The starting design was a 68-residue minibinder of three helices, modelled against the medium subunit of a Bacillaceae dehydratase.

Target sequence: MKINSGNETQAIHVYFNEQLNDPFLFQSLLNGVEEEGVPSFVKEKLEKSALELSYQAALESTLGVGIGIGEDSQVILHYTKLAKSQPLFNINLKETYKQRVLGANAARLVKGIPFKSFEEAKEEINERIHIQEEAITKEDIATIVAIVVKLLQEMK

Starting design: SLTRRFIAALELMAAGDRSDEVINELRRIHIEQSEMAGVSPQGEDYRLFAELAAAVLAQYRLWKRRNQ

The two are predicted to dock like this:
């Protein structure tokens, strides 16, 4: 008989308000957590406040780390050792690159290593674009628009 | 590159390939375009592409429901 350590999820808890409907909206956040090698547990909730969701998620996580995503698209990273009113980070869901950083920082909090700066991460992405991405041309835009228009008509 | 991947995925769909592999690739491209939109000097172009990807994905979901 196994003693009860297997009944608790050792994961960062990610709670989101049901009005968002689609967890894909924060997939970049989840990718950030996964890339740092810490599991996440995602659950839909009736609660609307990102602050309430993040704090509940932190309290219910054995790792003490929670993320809340409110109906207003606010995303909050919280930690059980902090005052409820003083979470670690607060971003908007529409800031997609910041989602990835916030997810990474949740995992780094668990691992006890330094947070990524949002500014440094933005510059790292810019560096990768400069090295790895070709400039978008007017021809690229015209090609993409033409195919998209055709596809949208075909799938009507 | 991200733009080459986008064109390739769209061309596969236009040729009739609407498999889970192609749709999941388009979903990944959409995420990456959305990230690029916030950081790239060509952020407005990436935003347009992300919106076009989202439109195709949304229309695909409607099409899939009708063709089940």
């Amino acid at each position: 008989m196994k003693i009860n350590s297997g009944n608790e999820t050792q994961a960062i808890h990610v709670y989101f308000n049901e009005q968002l409907n689609d967890p894909f909206l924060f997939q970049s956040l989840l990718n950030g957590v996964e890339e740092e090698g810490v599991p996440s547990f995602v659950k839909e909730k009736l609660e609307k406040s990102a602050l309430e969701l993040s704090y509940q998620a932190a309290l219910e996580s054995t790792l003490g780390v929670g993320i809340g995503i409110g109906e207003d698209s606010q995303v909050i990273l919280h930690y059980t050792k902090l005052a409820k009113s003083q979470p670690l980070f607060n971003i908007n869901l529409k800031e997609t690159y910041k989602q990835r950083v916030l997810g990474a920082n949740a995992a780094r909090l668990v691992k006890g290593i330094p947070f990524k700066s949002f500014e440094e991460a933005k510059e790292e992405i810019n560096e990768r674009i400069h090295i790895q991405e070709e400039a978008i041309t007017k021809e690229d835009i015209a090609t993409i628009v033409a195919i998209v228009v055709k596809l949208l008509q075909e799938m009507k | 590159s991200l733009t080459r991947r986008f064109i390739a995925a769209l061309e596969l769909m236009a040729a009739g390939d609407r498999s889970d592999e192609v749709i999941n690739e388009l979903r990944r491209i959409h995420i990456e375009q959305s990230e690029m939109a916030g950081v790239s000097p060509q952020g407005e172009d990436y935003r347009l592409f992300a919106e076009l990807a989202a439109a195709v994905l949304a229309q695909y979901r409607l099409w899939k429901r009708r063709n089940q």

Binder helices 1 and 3 gripped the target's C-terminal helix, with F6, I7, L10, F49, L52 and V56 covering a hydrophobic stripe around target I144 and V148. At either end, binder residues gathered around target I136 and M155. Helix 2 reached a separate surface, where binder I31 lay against target F24 and Q27, and binder E35 formed a salt bridge with target R100.

All structures and binding changes here were computed by a structure prediction model, not measured. Each variant carried binder substitutions made in the parent, the best design up to that point.

## Variant 1: A14H+E35K

A14H+E35K was predicted to be harmless, and the parent was kept. The histidine reached target K150 and hydrogen-bonded to E154. The lysine stayed against target T96 but lost the glutamate's links to S28, Y97 and R100. Gain and loss may have cancelled, or neither mattered much.

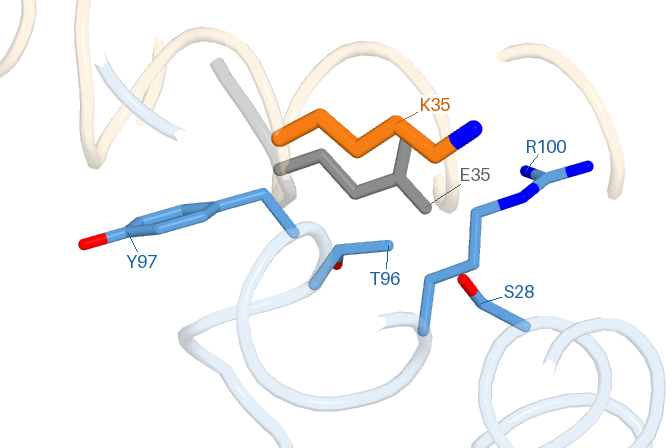
E35K near target S28, T96, Y97 and R100, with the old side chain gray, the new one orange and target residues blue. Each close-up shows one of several predicted models, with close polar atoms joined by dashes; only those that persist from model to model count as bonds in the text.

## Variant 2: L10M+V39L

Predicted affinity held steady with L10M+V39L, so neither substitution was adopted. Methionine covered the same target residues as leucine had (I144, I147, V148 and L151), while binder L39 retained target Y97, K122 and I125. Both sites apparently tolerated another aliphatic side chain.

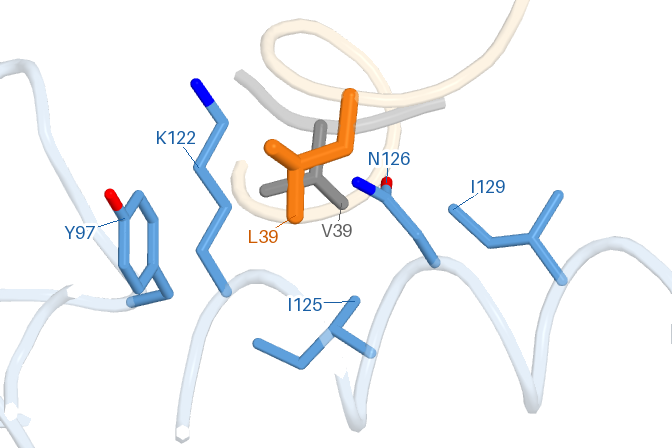
V39L beside target Y97, K122, I125, N126 and I129.

## Variant 3: L10P+L48I

L10P+L48I was predicted to impair binding severely and was discarded. Of the stripe that binder L10 had covered, proline reached only target I144. Position 48 lost just a glancing contact with target I141. Proline, which lacks the amide hydrogen a helix needs, was the likelier cause, although it was not tested alone.

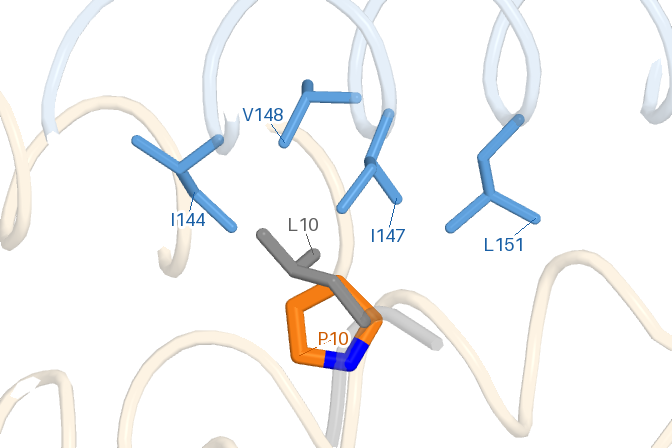
L10P facing target I144, I147, V148 and L151.

## Variant 4: I7T+D45S

By the model, I7T+D45S was about as likely to bind as the parent, which stayed. The smaller threonine only grazed target T143 and I144, where isoleucine had rested firmly, and serine preserved the contact with target I136. Neither the bulk at position 7 nor the charge at 45 seemed essential.

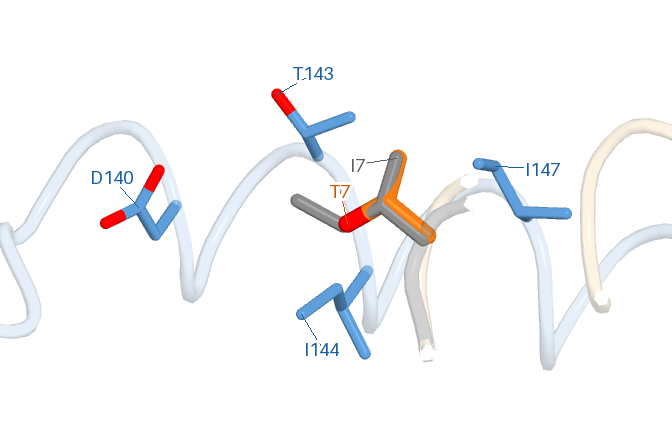
I7T near target D140, T143, I144 and I147.

## Variant 5: I31P+Q42E

I31P+Q42E left predicted affinity essentially unchanged and was not carried forward. Position 31 exchanged target F24 and Q27 for S28, while binder E42 kept the hydrogen bond to the backbone of target I136. That even proline was tolerated suggested the isoleucine had contributed little.

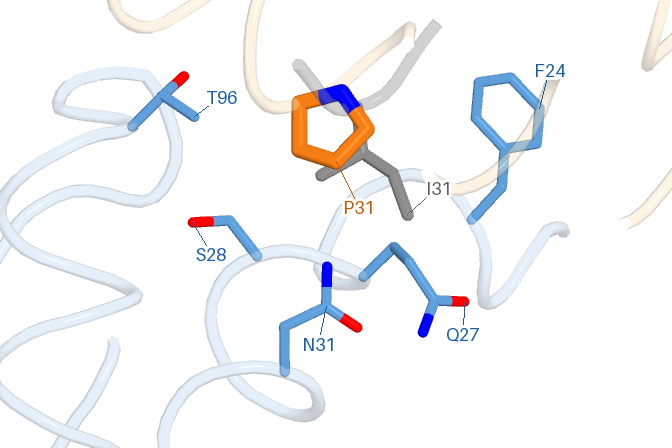
I31P among target F24, Q27, S28, N31 and T96.

## Variant 6: E35R+Y46W

E35R+Y46W was predicted to destabilize the complex greatly and was dropped. The model could not place this binder reliably, so its contacts were unknown. Arginine might have been repelled by target R100, but lysine had been tolerated there, so crowding by tryptophan near target I136 was also plausible.

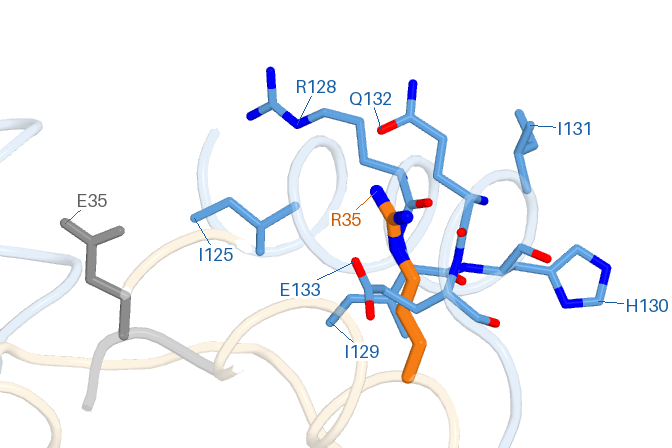
E35R, with the variant laid onto the parent's pose, near target I125, R128, I129 and E133.

## Variant 7: R18E+Y46F

R18E+Y46F was neutral for predicted binding, and the parent remained. Reversing the charge at position 18 removed a salt bridge to target E154 and a contact with M155, suggesting that both were dispensable. Phenylalanine still leaned on target I136, apparently without needing the tyrosine hydroxyl.

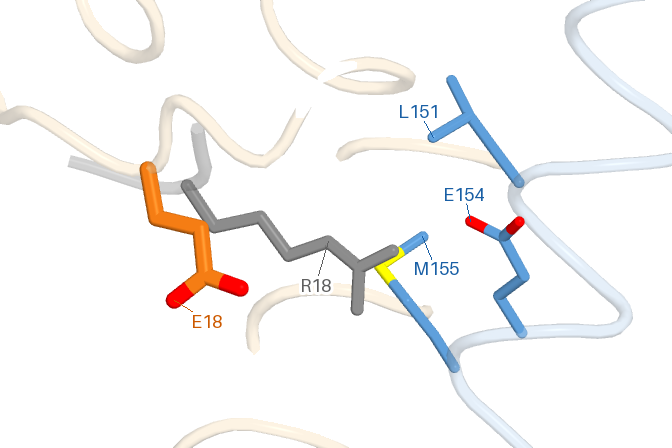
R18E near target L151, E154 and M155.

## Variant 8: F6H+A58W

Predicted affinity increased with F6H+A58W, which became the parent. Histidine lay against target I144 as phenylalanine had, and position 58 made no consistent target contact before or after. Elsewhere, binder V39 gained target N126 and binder F49 gained target D140. These small shifts did not clearly explain the gain, and neither substitution could be credited alone.

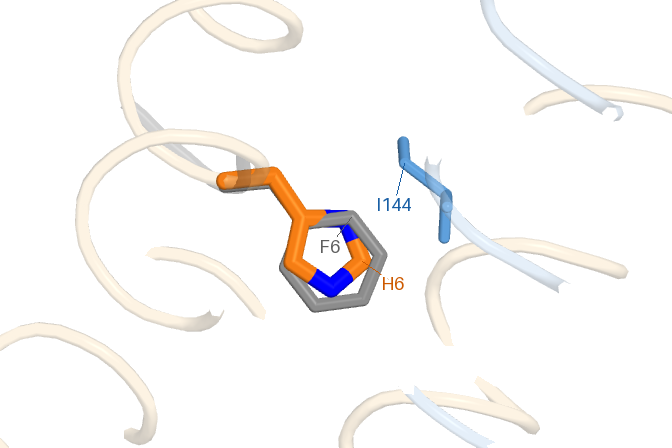
F6H beside target I144.

## Variant 9: R18Y+I31D

R18Y+I31D was predicted to improve binding greatly and became the parent. Tyrosine kept the contact with target M155 but gave up the salt bridge to E154. Aspartate left target F24 and Q27, hydrogen-bonded to S28 and N31, and formed a salt bridge with R100. A short carboxylate seemed to suit this polar patch despite the nearby negative charge of target E35, though I31D was never isolated.

The interface also rearranged. Binder R27 moved from target F24 to N31 and E34, and binder E35 now met target I125 and the backbone of Y97. In this pose, binder W58 nestled among target P23, F24, F26, L30 and V42, which may have contributed too.

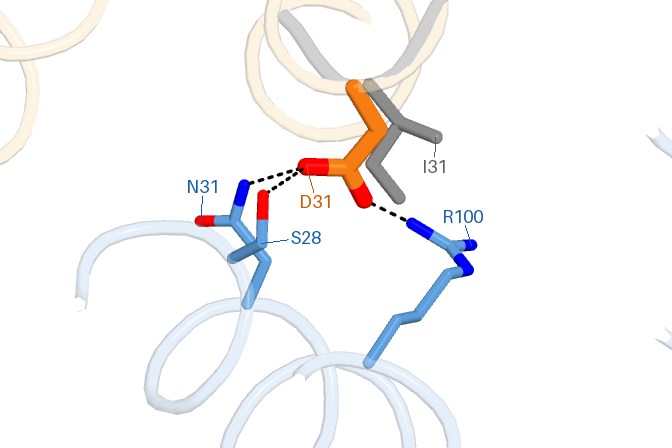
I31D, with the old binder laid onto the new pose, near target S28, N31 and R100.

## Variant 10: E35W+V56S

E35W+V56S was predicted to be harmful and was rejected. Tryptophan spread across target K122, I125, N126 and I129 but lost the hydrogen bond to the Y97 backbone. Serine only brushed target V148, which valine had covered. The added surface evidently did not repay the loss of a polar anchor, hydrophobic packing, or both.

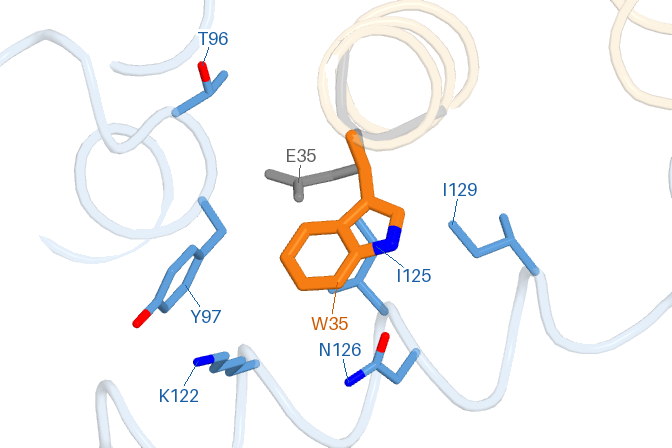
E35W among target T96, Y97, K122, I125, N126 and I129.

## Variant 11: M36I+F49Y

Predicted affinity decreased sharply with M36I+F49Y, so the parent stood. Position 36 shifted from target E133 to I129, while tyrosine kept phenylalanine's contacts with target I136, I141 and I144. Binder R27 also lost target N31. The local contacts hardly explained so large a drop. A hydroxyl among isoleucines, or a β-branched residue in helix 2, may have been costly.

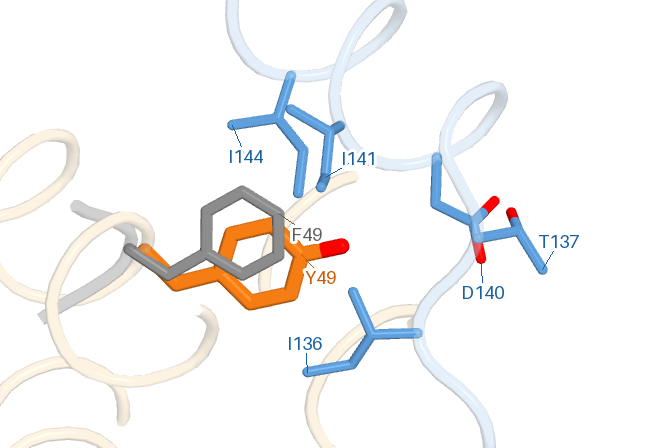
F49Y beside target I136, T137, D140, I141 and I144.

## Variant 12: R4K+Y60S

R4K+Y60S made the design less likely to bind, by the model, and was set aside. Lysine, like arginine, merely skimmed target E134. Serine largely lost the tyrosine's contact with target M155, the more probable cause, since aromatic rings pair well with methionine. Binder W58 also shifted away from target F26.

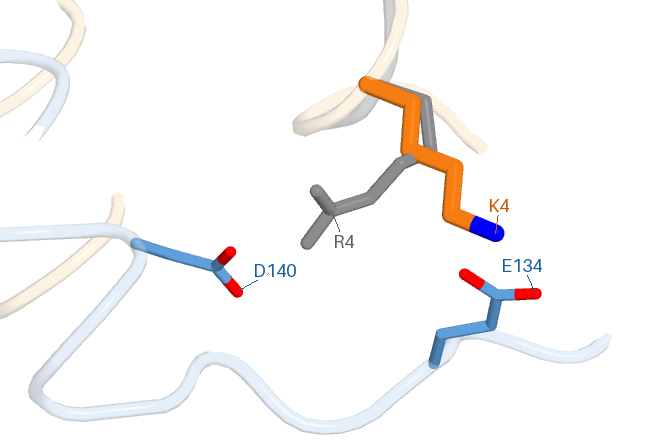
R4K near target E134 and D140.

## Variant 13: H6L+R27Q

H6L+R27Q was predicted to be very harmful and was not retained. Leucine maintained the contact with target I144. Glutamine, however, settled against target F24, giving up arginine's salt bridge to E34 and backbone hydrogen bond with N31. Binder H30 also lost target Q27 and S28. The long, positive side chain may have held this part of helix 2 in place.

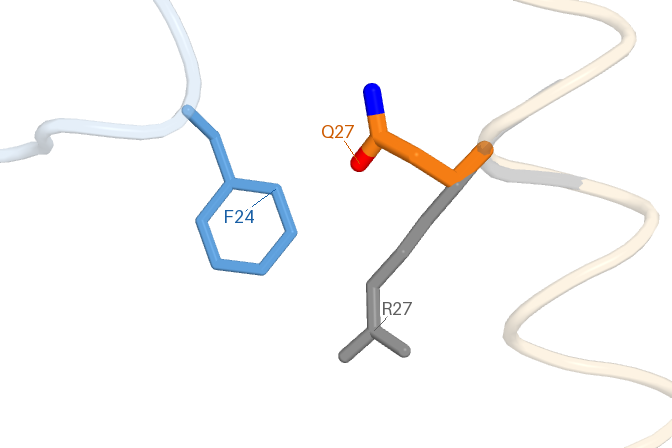
R27Q, with the old binder laid onto the new pose, beside target F24.

## Variant 14: D45A+W58Y

A large decrease in predicted affinity followed D45A+W58Y, and the parent was kept. Alanine still touched target I136. Tyrosine retained target P23 and F24 but no longer reached F26, L30 or V42, and binder R61 lost its salt bridge to target E34. Because serine had earlier been tolerated at position 45, the smaller ring at 58 was the stronger suspect.

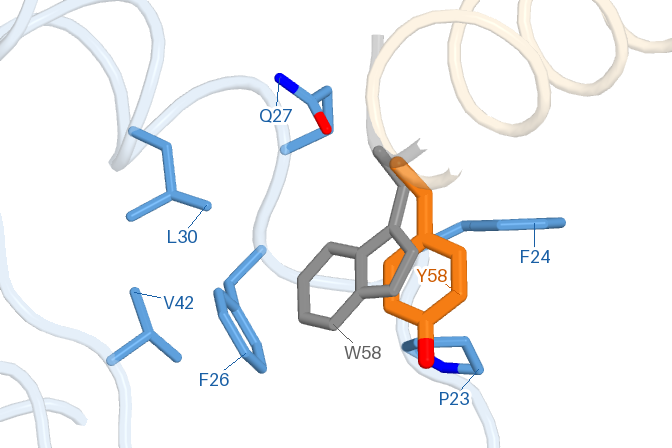
W58Y among target P23, F24, F26, Q27, L30 and V42.

## Variant 15: E35Y+L48F

E35Y+L48F was predicted to destabilize the complex and was discarded. Tyrosine lay along target I125 and I129 and hydrogen-bonded to N126 instead of the Y97 backbone. Phenylalanine added a contact with target V145. As with tryptophan, a ring at position 35 may have been a poor trade for the glutamate's hydrogen bond.

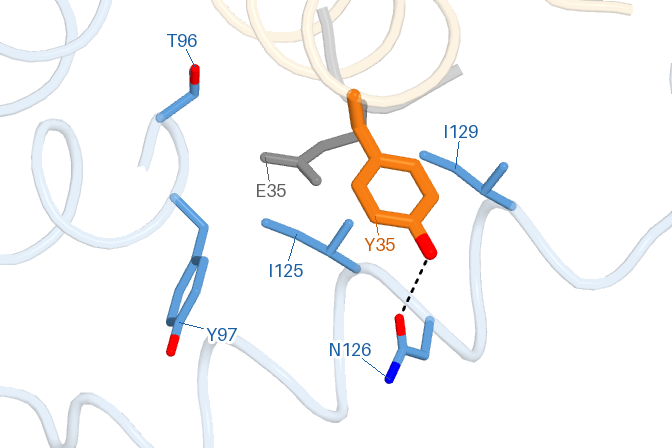
E35Y near target T96, Y97, I125, N126 and I129.

## Variant 16: E35P+E51Q

The model rated E35P+E51Q far less likely to bind, so the parent stayed. No dependable arrangement of the complex emerged. Binder E51 had only grazed target F24, whereas proline at 35 would remove the group that bonded to target Y97 and could distort helix 2, making it the likelier cause.

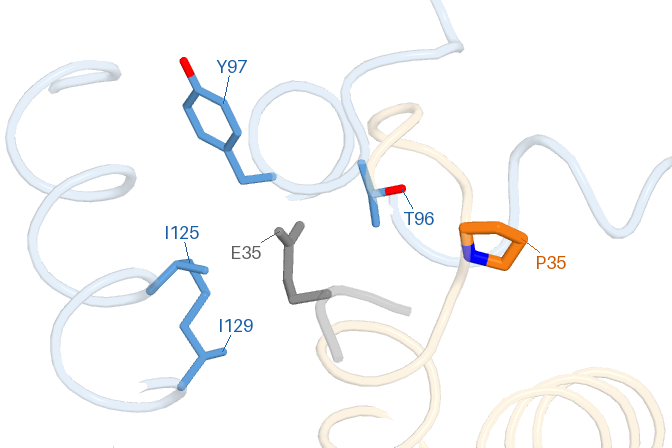
E35P, with the variant laid onto the parent's pose, near target T96, Y97, I125 and I129.

## Variant 17: L2F+R4P

L2F+R4P was predicted to impair binding and was dropped. Position 2 lost its backbone hydrogen bond with target E133, and position 4 its faint contact with target E134. Binder T3, H6 and I7 also lost target D140, I144 and T143, respectively, suggesting that the start of helix 1 had been displaced.

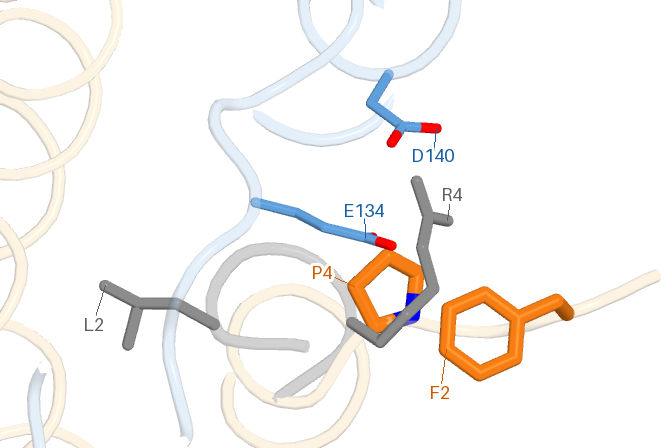
L2F+R4P, with the old binder laid onto the new pose, near target E134 and D140.

## What this target wanted

The best design was variant 9, carrying F6H+R18Y+I31D+A58W. Its predicted binding was far better than the starting design's, and its interface was modelled with confidence.

Final design: SLTRRHIAALELMAAGDYSDEVINELRRIHDEQSEMAGVSPQGEDYRLFAELAAAVLWQYRLWKRRNQ

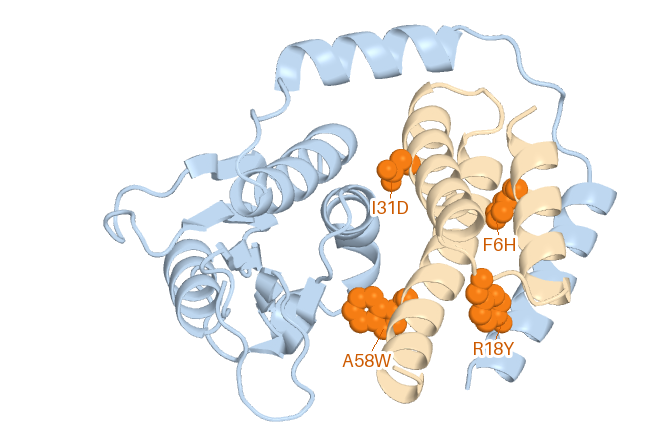
The final complex, with the target pale blue, the binder pale orange and side chains that differ from the start as orange spheres.

The predictions favored hydrophobic cover for the target's C-terminal stretch: leucine or methionine at binder position 10, phenylalanine at 49, valine at 56 and an aromatic ring at 60 beside target M155. On helix 2 they favored matched polar groups, with binder D31 facing target S28, N31 and R100, binder R27 pairing with target E34, and binder E35 reaching the backbone of target Y97. Tryptophan at 58 covered the hydrophobic patch around target F24 and F26. Binder positions 7, 18, 39, 42 and 45 appeared more forgiving, at least in the starting pose.

Since substitutions came in pairs, these assignments remained inferences. The predictions argued against proline at binder positions 4, 10 and 35, aromatic rings at 35, smaller side chains at 56, 58 and 60, the M36I+F49Y pair, and loss of the positive charge at 27.